Designing a nanobody against a Pseudomonas peptidase inhibitor I78 family protein

The target, a peptidase inhibitor I78 family protein from Pseudomonas, or possibly one domain of it: MDRLTDEQVIDDFQHIIGQKYSQAILHEVQQESGRPVRAGHYGTTDYCPERINLEMDDQDAITGITFG

The starting nanobody, numbered sequentially along its chain: QVQLQESGGGLVQAGGSLRLSCAASGSNFRVLRMGWYRQAPGKEREQVAGIDSDGGTIYADSVKGRFTISRDNDTVYLQMNSLKPEDTAVYYCAALAVTLGGGRRLYSYWGQGTQVTVSS

The two are predicted to dock like this:
Amino acid sequence: MDRLTDEQVIDDFQHIIGQKYSQAILHEVQQESGRPVRAGHYGTTDYCPERINLEMDDQDAITGITFG
Amino acid sequence: QVQLQESGGGLVQAGGSLRLSCAASGSNFRVLRMGWYRQAPGKEREQVAGIDSDGGTIYADSVKGRFTISRDNDTVYLQMNSLKPEDTAVYYCAALAVTLGGGRRLYSYWGQGTQVTVSS
């Protein structure tokens, strides 16, 4: 199965914005997109173009989806 | 970044009308959805209305028939008719937007809120 593009990920997963993060959400995004997923408040300097990043606030609500 | 600015709140008598506006601004962004939320003191924030880029709308049951959301590009409006004291709250504009500089980033953005007070 082909990996989803950044636009397809946005289209398919924009509904998770506002939900509380869980490992189930991370697993679903990874499985459906075919891409590695990272979640958290990371200030990492690495760049991984295929990776999906789930961004969260202080209360673990998902506030964004970024790539790289 | 995308910034949202609400306007149009104020004090109005029951039965009256107000029109709220919210403009999104920033560089190199595309708004997918916009909406209005409200929060009364001691209560949880609730969605009042939402509108997508295709013009599809949703409304809370408590405001159907009285409130109308509309959108012109990156500005969203909420026409509030037949206002009731129960509508008193801080009203927040919200947007789900993609910024395109350097890479795609999807975020929810929120305004600072505008007070609506409906007196009996």

All structures and changes in binding described here come from computation, and none has been checked by measurement.

1. What happens with V98M+L106V, a pair of edits in the nanobody's CDR3? V98 rests against the target's helical I10, while L106 touches the target's I10, Q14, I17 and I65 and shares a backbone hydrogen bond with I65. The pair is predicted to be severely damaging. The variant cannot be placed reliably on the target. Valine may be too short to replace leucine, or methionine too long to replace valine.

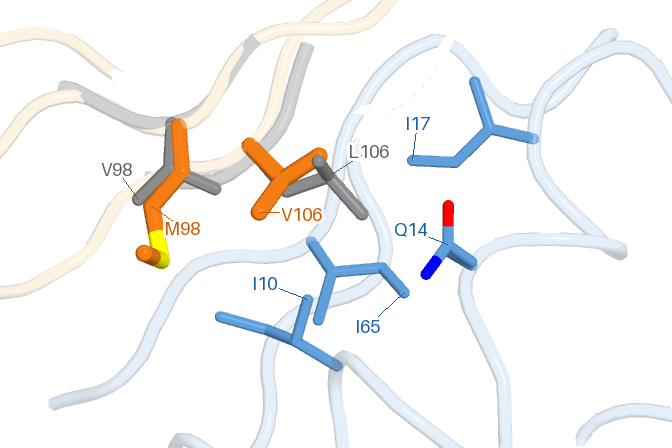
V98M+L106V near the target's I10, Q14, I17 and I65, with old side chains gray, new ones orange and target residues blue. Dashes in these pictures mark polar contacts in a single prediction; the text counts only contacts that most of the models share.

2. How does R104I+L106F fare? R104, also in CDR3, lies against the target's E7, I10 and F67 and forms a salt bridge with E7, while L106 sits between helix and strand. This variant is expected to be a far weaker binder than the incumbent, which is still the starting design. Its position on the target is uncertain. The lost salt bridge and the bulky ring are both possible causes.

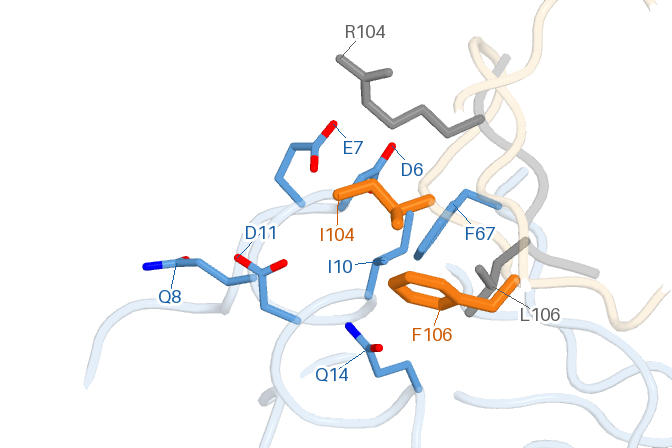
R104I+L106F overlaid on the earlier design's pose, near the target's E7, I10, Q14 and F67.

3. What does S108A do at a CDR3 position whose backbone hydrogen-bonds to that of the target's strand residue T63? The edit is predicted to be tolerated, with essentially no change, and the incumbent keeps its serine. Alanine makes the same backbone bond, so the serine hydroxyl seems to contribute little.

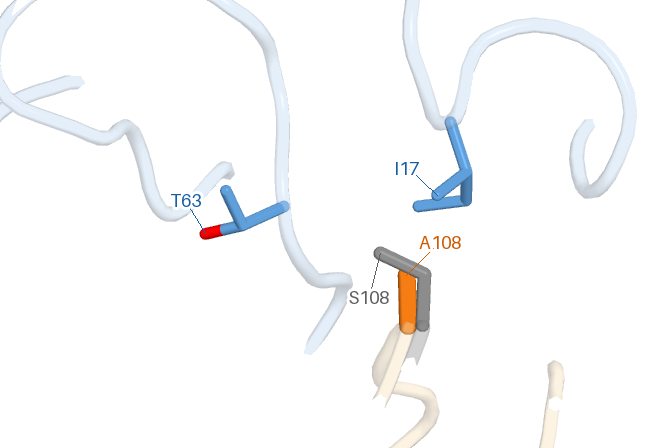
S108A with the target's I17 and T63.

4. How does the site formed by the target's I10, Q14, I17 and I65 respond to L106R? The edit is computed to be highly unfavorable. No dependable bound arrangement emerges, but this time a single edit is responsible. Burying a charge among isoleucines probably costs water contacts that nothing there can replace.

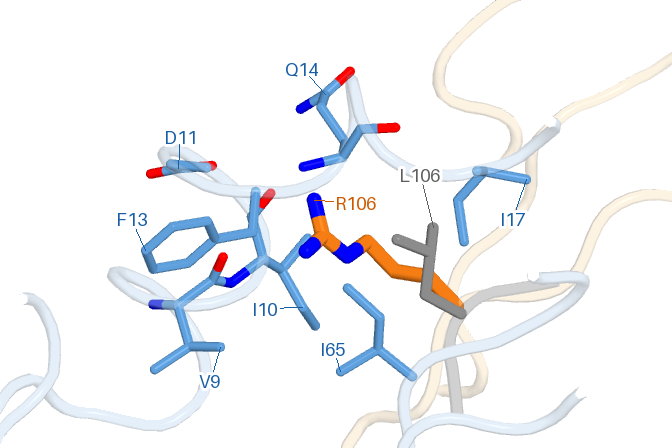
L106R overlaid on the earlier design's pose, among the target's I10, Q14, I17 and I65.

5. What comes of introducing aromatic rings with R33Y+L96F? R33 in CDR1 hydrogen-bonds to the target's Q14, and L96 in CDR3 leans on the target's loop residue I17. The combination is strongly disfavored by the calculation. It yields no trustworthy complex to inspect. Either ring might crowd this part of the interface, and tyrosine might also fail to reproduce arginine's hydrogen bond.

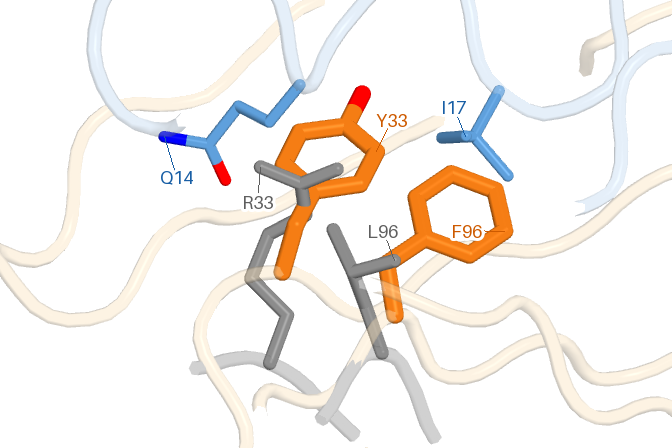
R33Y+L96F beside the target's Q14 and I17.

6. What if an aromatic ring is added at one CDR3 position and removed from another, as in V98Y+Y107M? V98 touches the target's I10, while Y107 lies over its E55, G64 and T66 and hydrogen-bonds to E55. A weaker binder is expected. The variant's placement is too uncertain to assign contacts. Methionine lacks tyrosine's flat face and hydroxyl, but the extra bulk at 98 could equally be responsible.

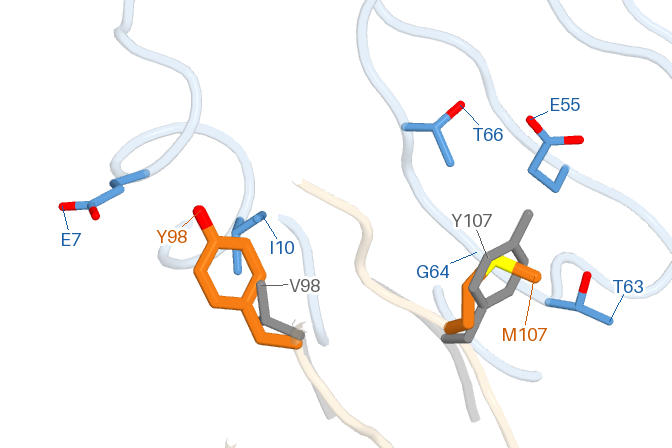
V98Y+Y107M with the target's I10, E55, G64 and T66.

7. How does L106Y alone affect the position where leucine meets the target's I10, Q14, I17 and I65? The edit is predicted to be very damaging, and the starting design remains the incumbent. Again the nanobody cannot be positioned with confidence. Since tyrosine is uncharged, the site probably selects for shape too, and a rigid ring with a polar tip may not fit.

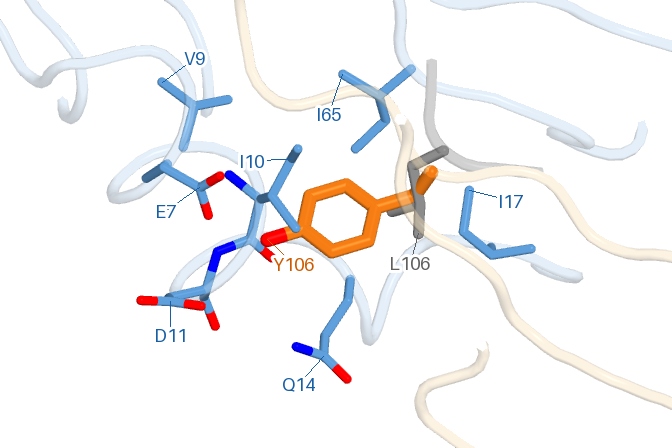
L106Y overlaid on the earlier design's pose, near the target's I10, Q14, I17 and I65.

8. What is the effect of R104L, which removes the charge from a side chain that touches the target's I10 and F67 and forms a salt bridge with its E7? The edit is computed to be favorable, and this variant becomes the incumbent. Leucine keeps contact with E7, I10 and F67 and adds the target's D6, while the nanobody's L32 now meets the target's Q14. An exposed salt bridge often earns little because water competes for both charges, so compact nonpolar cover for I10 and F67 is plausibly worth more.

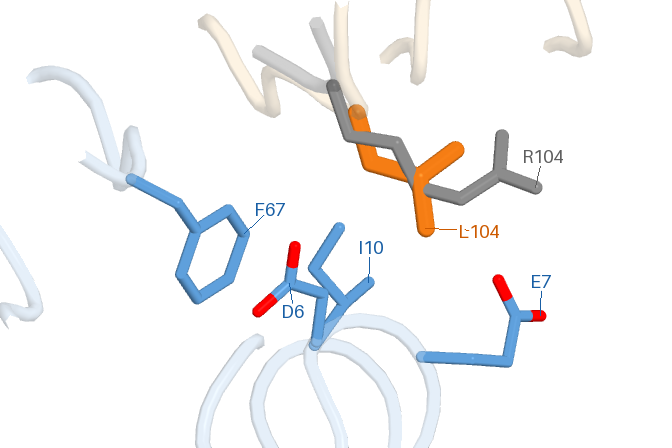
R104L against the target's D6, E7, I10 and F67.

9. Where does L96T+L104R take this incumbent? L96 touches the target's I17, and L104 covers its D6, E7, I10 and F67. The calculation disfavors the pair by a wide margin. T96 still reaches I17, and R104 regains the E7 salt bridge but loses D6. The nanobody's R33 also gains a hydrogen bond to the target's Q14 backbone. Undoing the previous edit presumably explains part of the decline, and threonine may add to it by covering I17 less well.

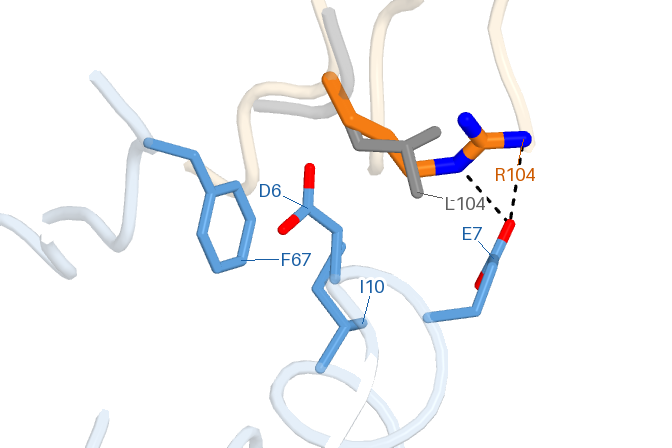
L104R with the target's D6, E7, I10 and F67.

10. With L104 in place, what does L106Y do to the contacts with the target's I10, Q14, I17 and I65? The variant is expected to be a much weaker binder. As before, no reliable complex is found. The same result in both backgrounds suggests a problem local to position 106.

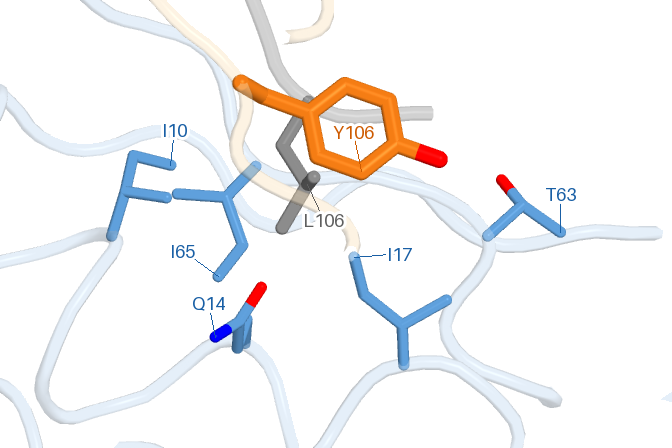
L106Y among the target's I10, Q14, I17, T63 and I65.

11. How does proline compare with leucine in L104P, at the position facing the target's D6, E7, I10 and F67? It is predicted to be tolerated, about level with the incumbent, so leucine stays. Proline holds on to D6, I10 and F67 but lets go of E7, and the nanobody's L32 parts from the target's Q14. Those lost contacts seem dispensable, which supports the idea that nonpolar cover is what matters here.

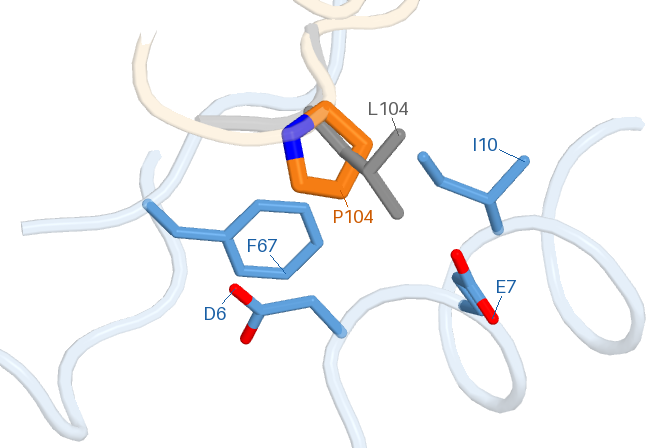
L104P beside the target's D6, E7, I10 and F67.

12. What about editing both neighbors of L104 with G103T+R105E? G103 has no lasting contact with the target, and R105 lies against the target's strand residue T66. The pair is predicted to be advantageous, and both edits pass into the new incumbent. T103 just grazes the target's Y47 and F67, while E105 keeps the T66 contact despite its reversed charge. These small differences hardly explain the gain. Replacing glycine may steady the loop, but neither edit can be credited alone.

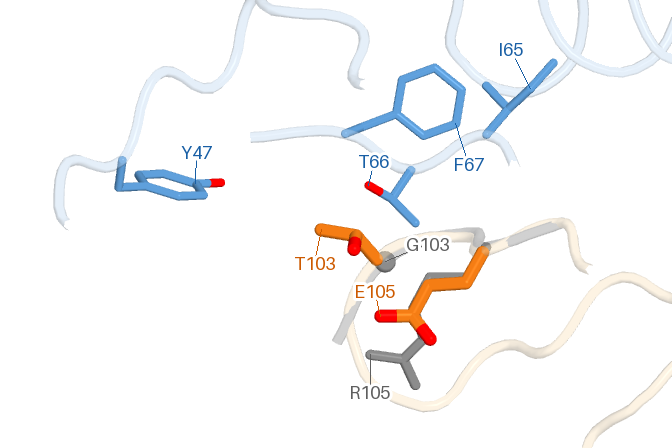
G103T+R105E with the target's Y47, I65, T66 and F67.

13. What does L96Y by itself do where leucine meets the target's I17? It is computed to be markedly unfavorable. Tyrosine still touches I17, but farther along CDR3, L104 loses the target's F67. The larger ring may shift the loop and disturb its fit elsewhere, which would also make L96F a suspect in the fifth variant.

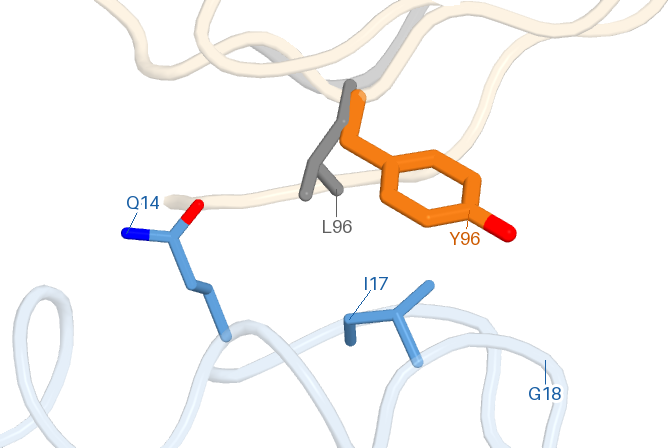
L96Y near the target's Q14, I17 and G18.

14. T103 only brushes the target's Y47 and F67, so what does the larger side chain of T103L bring? The edit is disfavored by the calculation, and threonine stays. Leucine makes firmer contact with Y47 but no longer reaches F67. The contacts offer no clear explanation, though threonine's branching close to the backbone may suit the loop's shape better.

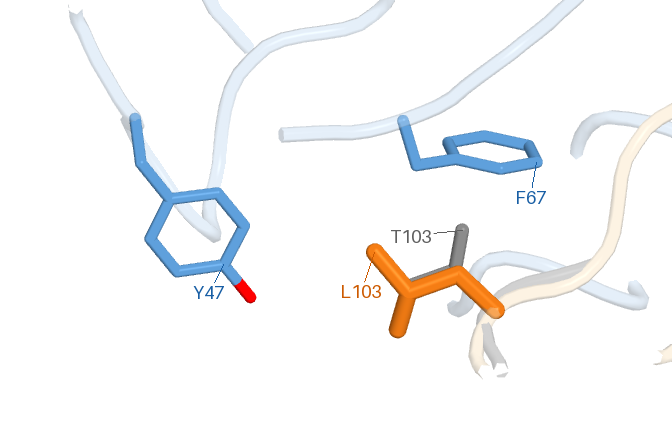
T103L beside the target's Y47 and F67.

15. What follows when L32N+L106R makes a pair of nonpolar positions polar? L32 in CDR1 touches the target's Q14, as does L106, which also meets I10, I17 and I65. A far weaker binder is expected. The variant has no well-defined position on the target. L106R alone did comparable predicted harm in the starting design and could account for this, leaving the effect of L32N unknown.

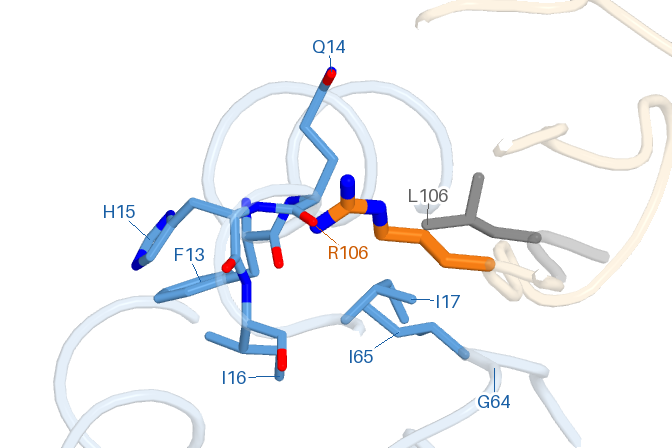
L106R overlaid on the earlier design's pose, near the target's F13, Q14, I17 and I65.

16. How do the larger side chains of L96F+S108R behave? L96 lies against the target's I17, and S108 makes its backbone bond to the target's T63. Together the edits are predicted to be heavily damaging. Both contacts survive, so they do not reveal the cause. The result with L96Y points toward the ring at 96, although arginine at 108 may contribute.

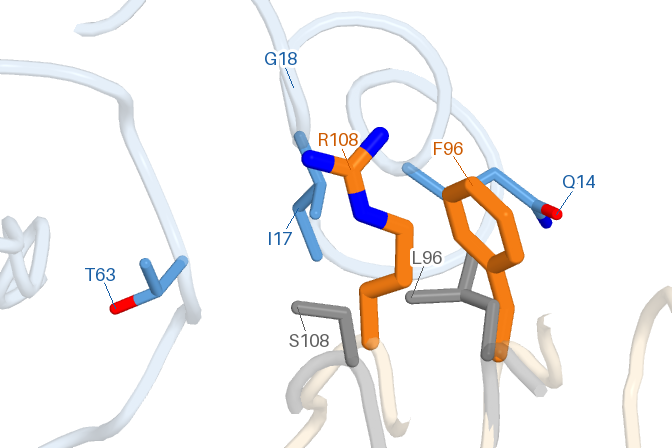
L96F+S108R with the target's Q14, I17, G18 and T63.

17. What happens when R33G+E105G removes side chains altogether? In the incumbent, R33 only skims the target's Q14, H15 and I17, while E105 rests on its T66. The result is computed to be strongly unfavorable. G33 has no persistent contact, G105 makes only faint ones with the target's I10, I65 and T66, and the nanobody's Y107 slips off the target's E55 and G64. Glycine at 105 may loosen the stretch running along the target's strand, but the loss of R33 could matter too.

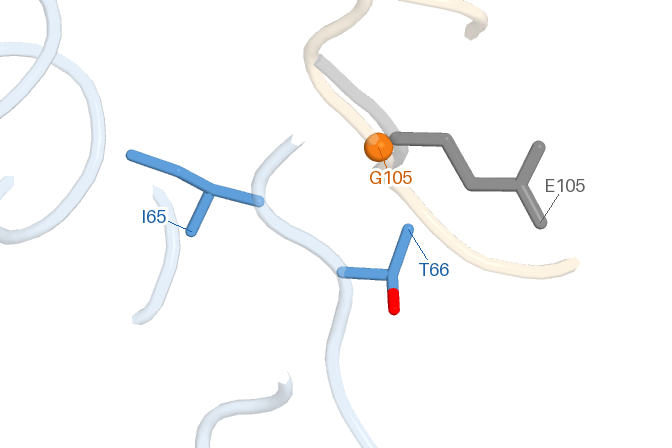
E105G next to the target's I65 and T66.

18. Y107 now lies across the target's E55, G64 and T66, so what does Y107K achieve by placing a positive charge beside that glutamate? The variant is expected to be a weaker binder than the incumbent. Lysine does form a salt bridge with E55, but it gives up the ring's contacts with G64 and T66. A glycine leaves a flat patch on a strand, and covering it with a ring probably earns more than an exposed ion pair.

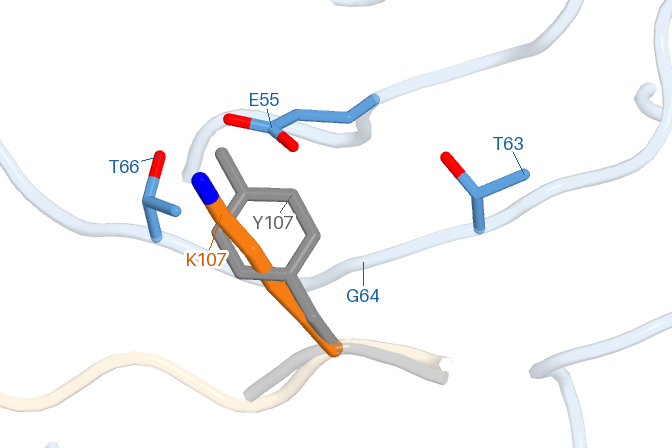
Y107K with the target's E55, T63, G64 and T66.

The best design overall is the twelfth variant, which carries G103T+R104L+R105E. It is expected to be a far stronger binder than the start, although its modelled interface is only moderately certain.

Its sequence is: QVQLQESGGGLVQAGGSLRLSCAASGSNFRVLRMGWYRQAPGKEREQVAGIDSDGGTIYADSVKGRFTISRDNDTVYLQMNSLKPEDTAVYYCAALAVTLGGTLELYSYWGQGTQVTVSS

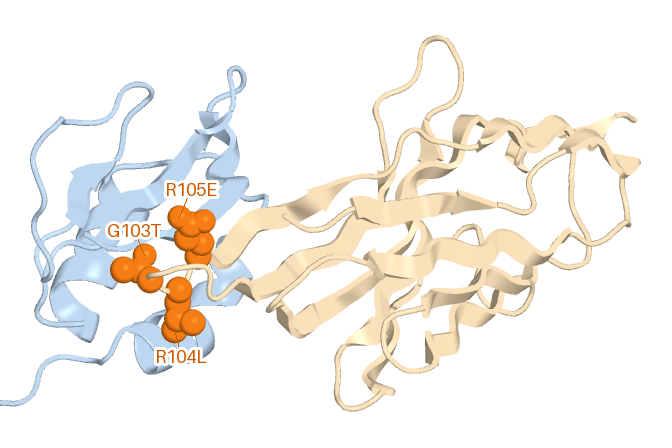
The whole final complex, with the target pale blue, the nanobody pale orange and the side chains that differ from the start as orange spheres.

What, then, does this target want from a binder? The predictions favor a CDR3 that runs along the target's strand, with backbone hydrogen bonds from 106 to I65 and from 108 to T63, while presenting nonpolar side chains to the target's helix. Leucine is preferred at 106, among the target's I10, Q14, I17 and I65, where arginine and tyrosine are each strongly disfavored. Position 104 does best with a compact nonpolar residue, leucine or proline, over the target's I10 and F67. Leucine suits 96 beside the target's I17, tyrosine suits 107 over its G64 and T66, and serine or alanine serves at 108.

Threonine at 103 and glutamate at 105 are favored as a pair. The nanobody's V98 against I10, L32 against Q14 and R30 in a salt bridge with E7 complete the modelled interface, though none is tested alone. The predictions argue against aromatic rings at 96, leucine at 103 and glycines at 33 and 105 together. They also discourage giving up a well-fitting leucine or tyrosine for a salt bridge to the target's E7 or E55.